# A nanobody on an acidic patch of MbtB

Let's begin with the surface our nanobody covers: a stretch of loops and helices, rich in aspartate and glutamate, with a few hydrophobic side chains among them. It belongs to the phenyloxazoline synthase MbtB from Rhodococcus, of which we may be seeing just one domain. Every structure and every verdict on binding here comes from computation, not experiment.

The target: MSSAPSTVPTRDRIRADVADVLDVPVTEIDDDANLLDEGMDSVRVMALVERWRADGVQVDLVDLVGEPTLDAWFEVTAAR

The starting nanobody: QVQLVESGGGLVQAGDSLTLSCAASGRTSSLYRMGWFRQHPGKEREFVASISLRTGATYYADSVKGRFTISRDDVKNMVYLQMNSLKPEDTAVYYCAATAHIRNGKRPSRADYWGQGTQVTVSS

The two are predicted to dock like this:
Amino acid sequence: MSSAPSTVPTRDRIRADVADVLDVPVTEIDDDANLLDEGMDSVRVMALVERWRADGVQVDLVDLVGEPTLDAWFEVTAAR
Amino acid sequence: QVQLVESGGGLVQAGDSLTLSCAASGRTSSLYRMGWFRQHPGKEREFVASISLRTGATYYADSVKGRFTISRDDVKNMVYLQMNSLKPEDTAVYYCAATAHIRNGKRPSRADYWGQGTQVTVSS
Repeated sequence: MSSAPSTVPTRDRIRADVADVLDVPVTEIDDDANLLDEGMDSVRVMALVERWRADGVQVDLVDLVGEPTLDAWFEVTAAR
Repeated sequence: QVQLVESGGGLVQAGDSLTLSCAASGRTSSLYRMGWFRQHPGKEREFVASISLRTGATYYADSVKGRFTISRDDVKNMVYLQMNSLKPEDTAVYYCAATAHIRNGKRPSRADYWGQGTQVTVSS
């Protein structure tokens, strides 16, 4: 298995990963929406943590649940 | 498109209860959240309550917590606002609102669909 590149994720990649775990179209998620209200439970957040760590992103569950928005998660993941 | 129709408004006395209903029709499967806003005379619309159609999670404005309850009936595509212990300050036009996006839904500008409103008047 090839390793994932250790690069800064794009914001579109973060949006797509979030949309995927919520099973909704990415175009239907506003960047400032509270994701916990719409099904981003701890299991789904941990799946994102594991996915992004596999890409080399330094992130923990606590970093994400404190402000559960794409806007905040762009900062936590250093997405460009 | 989605249409929202409110019903159940009227004139009541302080301390009374009233239930508002909102019927959604059209492409309702595209909706993520429904809720209620109200507009006092001469004021901007303000958030009252909302409910997620995906999870059932609810939010309430501080001014109505403990007195108002939002609920839904997914089979009938209905959302209800049970208003107990009504006060003259609750007098307003109440609007049903819905979003077709995962949004910060406490702002009127973020709603995608609106009803025409129903008047609630609470006399002292």

We number sequentially along each chain, without an antibody scheme. At the start, the binder's CDR1 meets target Val24, Glu28 and Glu38, its CDR2 gathers around Asp37 and Glu38, and its CDR3 reaches from Val24 to Asp30, Asp32 and Glu38. Mutations are always in the binder, and each mutant is built on, and compared with, the best design so far.

## 1. Y59K and R110G

In our computational screen, Y59K with R110G is predicted to weaken binding sharply. Binder Tyr59 normally lies against target Asp37 and hydrogen-bonds to it, while Arg110 forms salt bridges with Asp30 and Asp32. Glycine cannot replace those bridges, but the mutant has no reliable pose, and we cannot divide the blame.

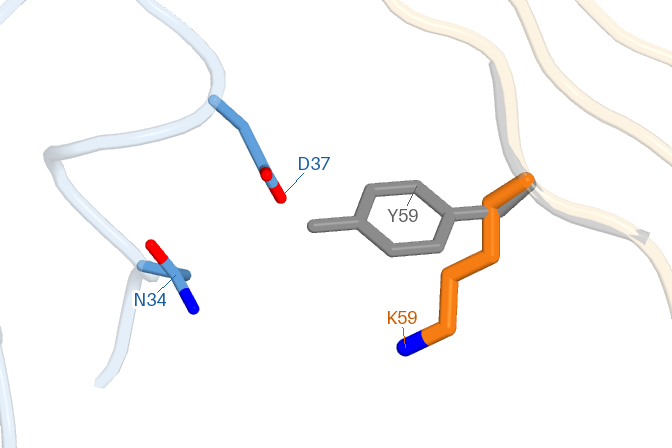
Y59K, overlaid on the earlier pose near target Asn34 and Asp37; close-ups show old side chains in gray, new ones in orange and target residues in blue. The close-ups each come from a single predicted structure, whose polar contacts are dashed; the text goes by what most predictions agree on, which may be fewer bonds.

## 2. S109E

Here we examine S109E, and predicted binding is enhanced. Neither serine nor glutamate at this CDR3 position keeps in steady touch with the target, so the contacts don't explain the gain. We carry Glu109 forward.

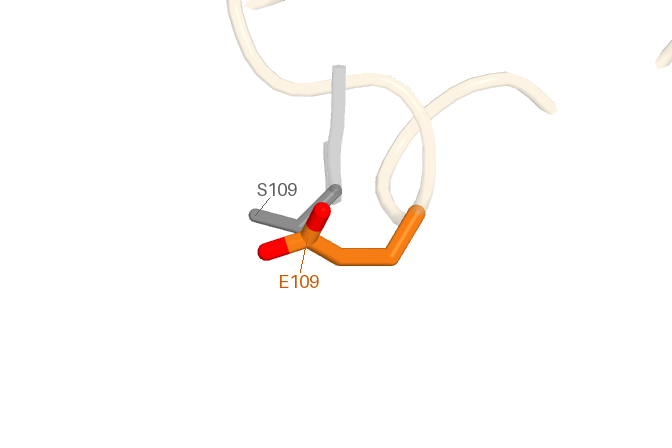
S109E, with no target residue close enough to draw.

## 3. R103M

Swap in R103M and we end up with a weaker predicted binder. Binder Arg103 rests against target Asp30 and forms a salt bridge with it. Methionine, long but uncharged, only grazes Asp30 and Ala33, and binder Arg110 also loses its bridge to Asp32. Charge pairing seems to matter here, so arginine stays.

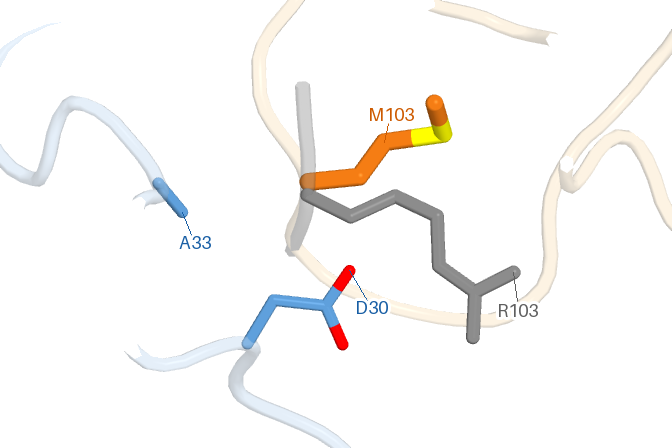
R103M beside target Asp30 and Ala33.

## 4. R103H

Our screen predicts that R103H weakens binding greatly. This time the model cannot place the binder convincingly. Histidine is shorter than arginine and mostly neutral, so it is probably another poor partner for target Asp30.

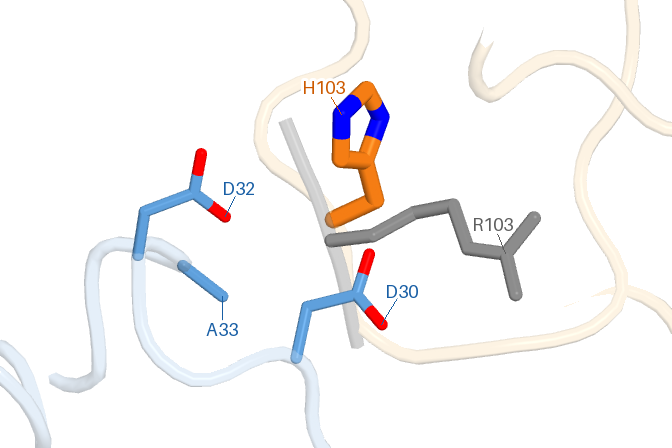
R103H beside target Asp30, Asp32 and Ala33.

## 5. A57Y and H101N

Next we examine A57Y with H101N, and predicted binding is greatly diminished. Binder Ala57 sits against target Asp37, and His101 against Glu28. Tyrosine might crowd the first site, or asparagine cover less of the second, but with no trustworthy pose these remain guesses.

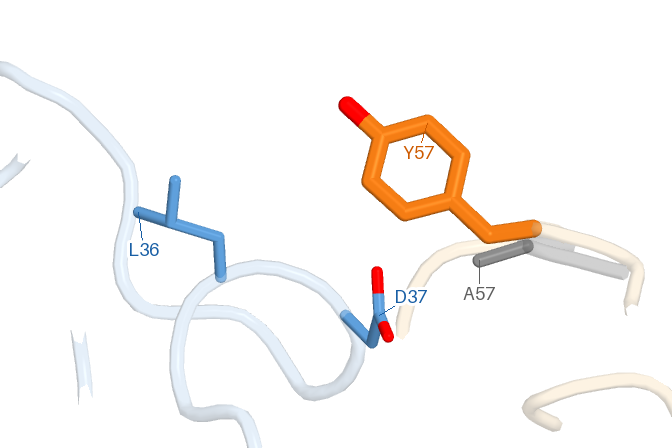
A57Y, overlaid on the earlier pose near target Leu36 and Asp37.

## 6. Y59R and I102Q

Put in Y59R and I102Q, and the modelled binder ends up far weaker, its placement uncertain. Binder Ile102 nestles against target Val24, Ile29 and Glu38, while its backbone hydrogen-bonds to the backbone of Glu28 and Asp30. Polar glutamine plausibly suits that partly hydrophobic spot poorly, though replacing Tyr59 beside target Asp37 may also contribute.

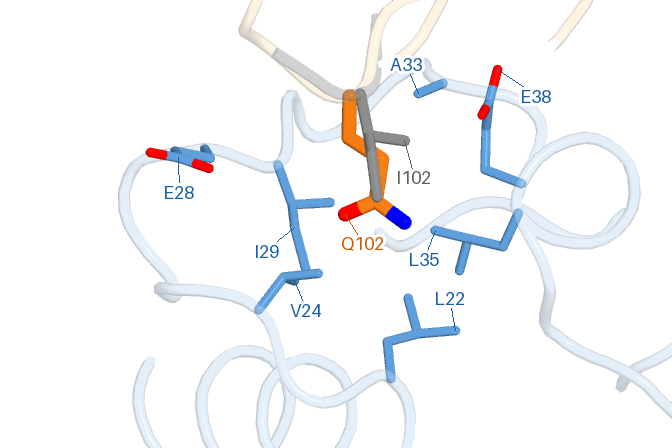
I102Q, overlaid on the earlier pose among target Leu22, Val24, Ile29 and Glu38.

## 7. Y59V and H101R

In the screen, Y59V with H101R is predicted to strengthen binding. Valine still leans on target Asp37, without tyrosine's hydrogen bond, and arginine takes over histidine's place against Glu28. Meanwhile, the hydrogen bond to the target's Asp37 backbone passes from binder Thr55 to Arg33, and Thr55 eases off Glu38.

Extra positive charge may suit this acidic surface, though neither mutation is tested alone. We keep both, and learn that the tyrosine's hydrogen bond is dispensable in this setting.

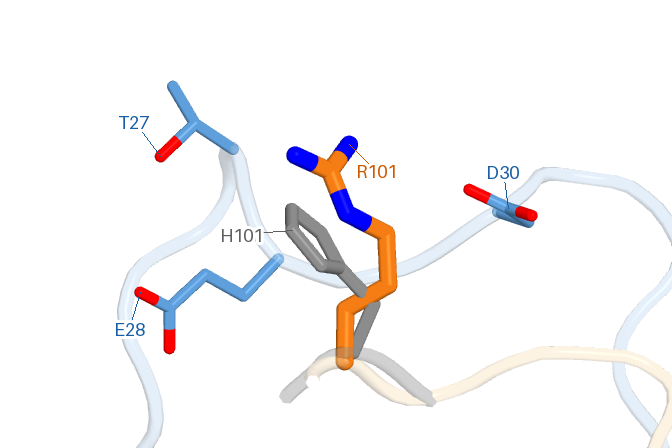
H101R beside target Thr27, Glu28 and Asp30.

## 8. Y32L and V59I

Now consider Y32L with V59I: predicted binding is much diminished, and no dependable pose emerges. Binder Tyr32, in CDR1, lies against target Glu28 and hydrogen-bonds to it, a bond leucine's side chain cannot make. That is a likely cost, but isoleucine also adds bulk where Val59 meets target Asp37.

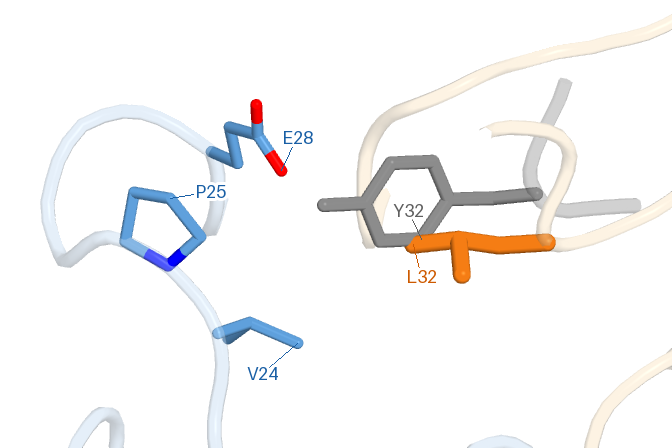
Y32L beside target Val24, Pro25 and Glu28.

## 9. R54D and R101K

Swap in R54D and R101K, and we get a far weaker predicted binder with no settled pose. Binder Arg54 hydrogen-bonds to the backbone of target Leu22 and Glu38 and rests on Val24. Aspartate lacks that reach and brings negative charge to an acidic patch. Lysine, which keeps the positive charge near target Glu28, looks milder, although we cannot separate their effects.

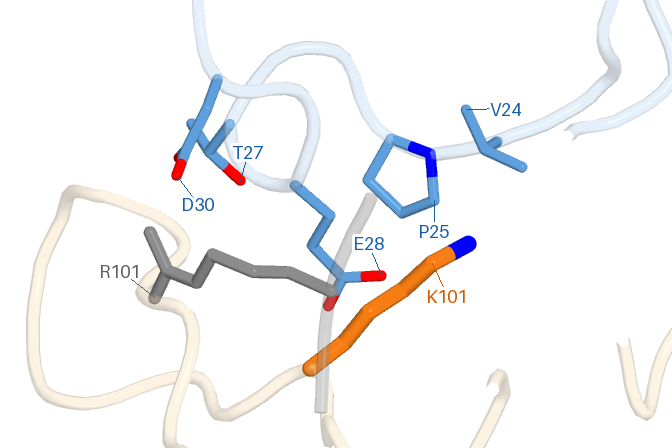
R101K, overlaid on the earlier pose near target Thr27, Glu28 and Asp30.

## 10. I102Y

Our screen predicts that I102Y weakens binding drastically. The model no longer finds a credible complex, and this time a single mutation is responsible. Tyrosine's large ring probably fits badly where isoleucine sits among target Val24, Ile29 and Glu38, which could also disturb the neighboring backbone hydrogen bonds.

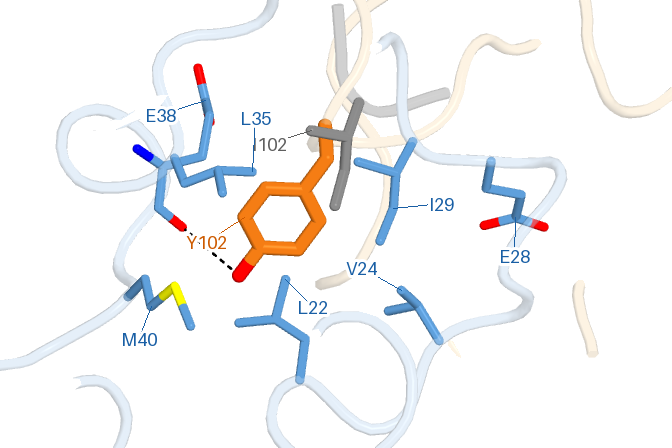
I102Y among target Leu22, Val24, Ile29, Leu35 and Glu38.

## 11. T55V and A100S

Here we look at T55V with A100S, and predicted binding is enhanced. Binder Thr55 has only been brushing target Glu38 and Gly39. Valine, similar in shape but with a methyl replacing the hydroxyl, settles against Glu38, and binder Arg54 gains a salt bridge to that same glutamate.

Position 100 makes no lasting contact before or after. The CDR2 changes are thus the more visible explanation, though serine could act indirectly. Both mutations go forward.

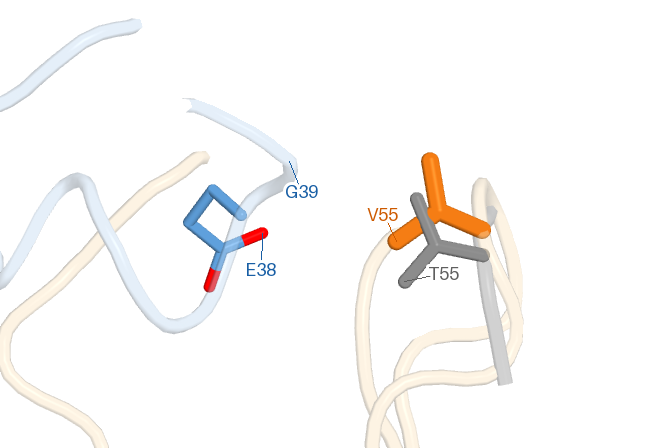
T55V beside target Glu38 and Gly39.

## 12. R101N and I102M

Bring in R101N and I102M, and the binder is predicted to end up far weaker. Yet much of the interface survives. Asparagine keeps arginine's contact with target Glu28 and its hydrogen bond to the Thr27 backbone. Methionine keeps isoleucine's contacts and adds Leu22, and binder Asn104 gains a backbone hydrogen bond with target Asp32.

What goes is charge pairing: position 101's salt bridge with target Asp30 becomes a hydrogen bond, and binder Arg54 loses its bridge to Glu38. Methionine's flexibility may cost something too, but the contacts don't fully explain so large a drop.

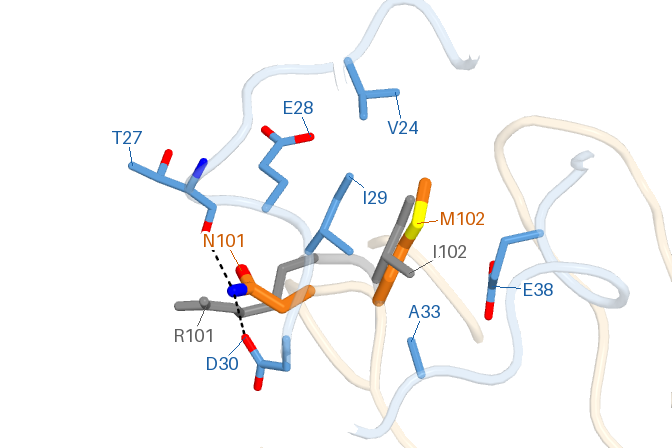
R101N and I102M near target Val24, Glu28, Ile29, Asp30 and Glu38.

## 13. R33S and R101M

In our screen, R33S with R101M is predicted to strengthen binding. Binder Arg33 gives up its salt bridge with target Glu38 and its hydrogen bond to the Asp37 backbone. Serine hardly reaches Glu38, but binder Ser52 regains a hydrogen bond to it. At 101, methionine drops the links to target Thr27 and Asp30 and lies along Glu28 and Ile29.

So neither arginine is indispensable here. Nonpolar packing and a rearrangement around target Glu38 may more than compensate, though we can credit only the pair. We keep both.

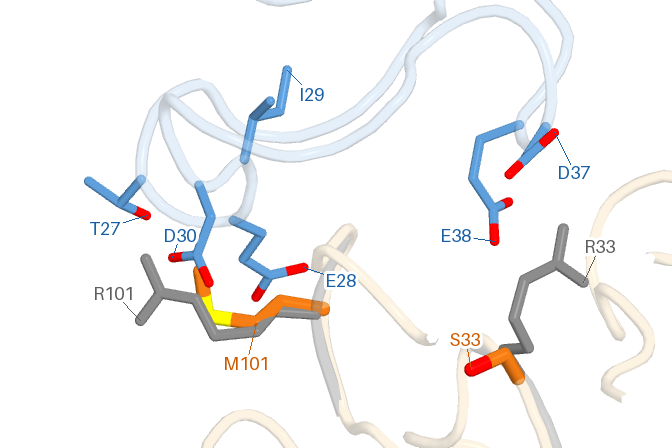
R33S and R101M near target Glu28, Ile29, Asp30, Asp37 and Glu38.

## 14. V55I and I102N

We turn to V55I with I102N, where predicted binding is severely diminished and the pose is unreliable. Isoleucine enlarges the side chain resting on target Glu38 and Gly39, while asparagine puts a polar amide against Val24 and Ile29. The other substitutions for binder Ile102 make the latter our main suspect, without proving it.

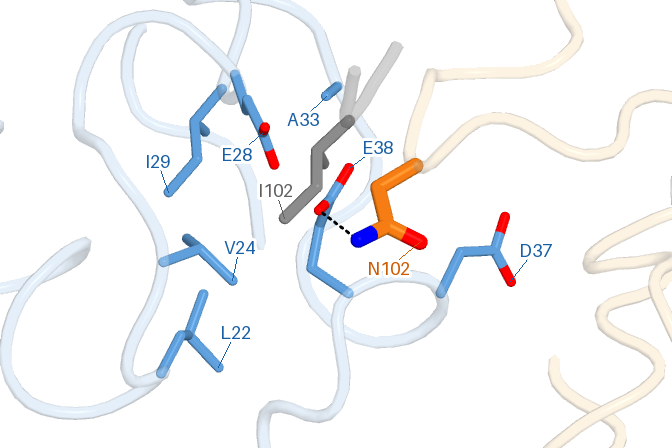
I102N among target Leu22, Val24, Ile29 and Glu38.

## 15. V59Y and N104H

Swap in V59Y and N104H, and the predicted binder is much weaker, with no convincing placement. Binder Val59 touches target Asp37, and Asn104 touches Asp32. Tyrosine was accommodated at 59 earlier, so histidine's ring may be the trouble, or tyrosine may no longer suit the altered interface.

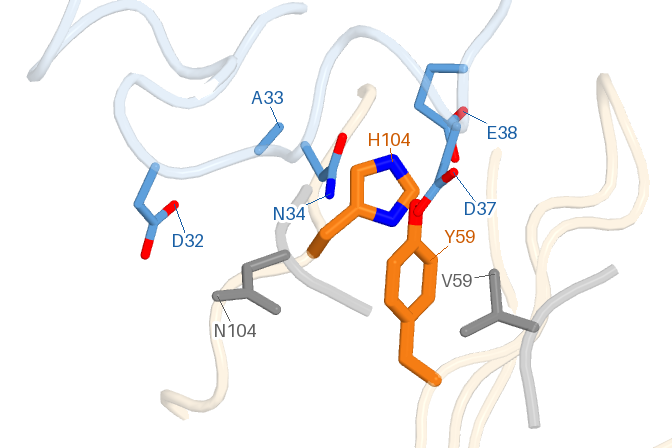
V59Y and N104H near target Asp32, Ala33, Asn34, Asp37 and Glu38.

## 16. Y32D and N104S

Our screen predicts that Y32D with N104S weakens binding steeply. Aspartate replaces the binder tyrosine that hydrogen-bonds to target Glu28, inviting repulsion between like charges. Serine shortens the side chain resting on target Asp32. Without a reliable pose, either or both could be responsible.

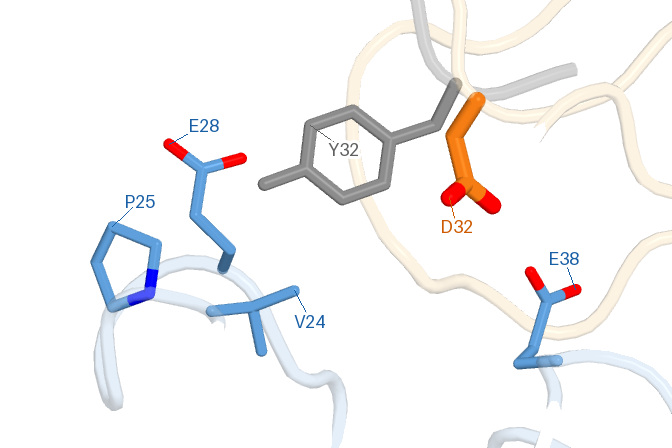
Y32D near target Val24, Pro25, Glu28 and Glu38.

## What this target asks of a binder

The best design overall is mutant 13, carrying R33S, T55V, Y59V, A100S, H101M and S109E. It is predicted to bind far better than the start, with a confidently modelled interface.

Its sequence: QVQLVESGGGLVQAGDSLTLSCAASGRTSSLYSMGWFRQHPGKEREFVASISLRVGATVYADSVKGRFTISRDDVKNMVYLQMNSLKPEDTAVYYCAATSMIRNGKRPERADYWGQGTQVTVSS

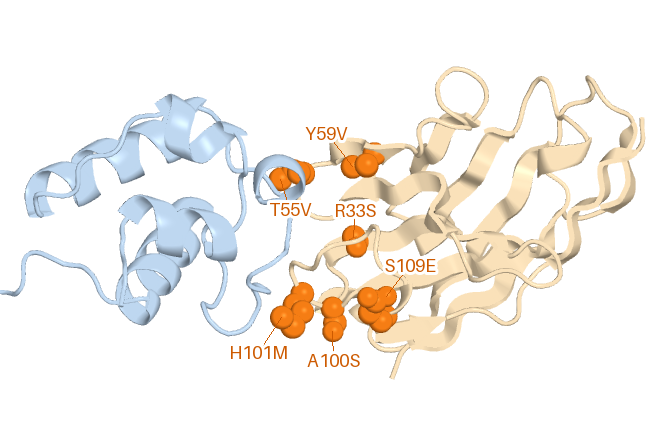
The final complex, target in pale blue and binder in pale orange, with side chains that differ from the start as orange spheres.

The predictions favor isoleucine at binder position 102, tucked against target Val24, Ile29 and Glu38 and pairing backbone to backbone with Glu28 and Asp30. They favor arginines in particular places: Arg103 at target Asp30, Arg110 at Asp30 and Asp32, Arg107 at Asp32, and Arg54 at Glu38 and the Leu22 backbone. Binder Tyr32 and Ser52 supply hydrogen bonds to target Glu28 and Glu38, respectively, and Asn104 rests on Asp32.

Elsewhere, they favor nonpolar side chains even beside acidic residues: binder Val55 on target Glu38, Val59 on Asp37, and Met101 along Glu28 and Ile29. Each arrived with another mutation, so its own contribution is uncertain.

The clearest things to avoid, by these predictions, are tyrosine at binder position 102 and giving up Arg103. Paired mutations also caution against polar residues or methionine at 102, aspartate at 32 or 54, and replacing Tyr32 or Asn104.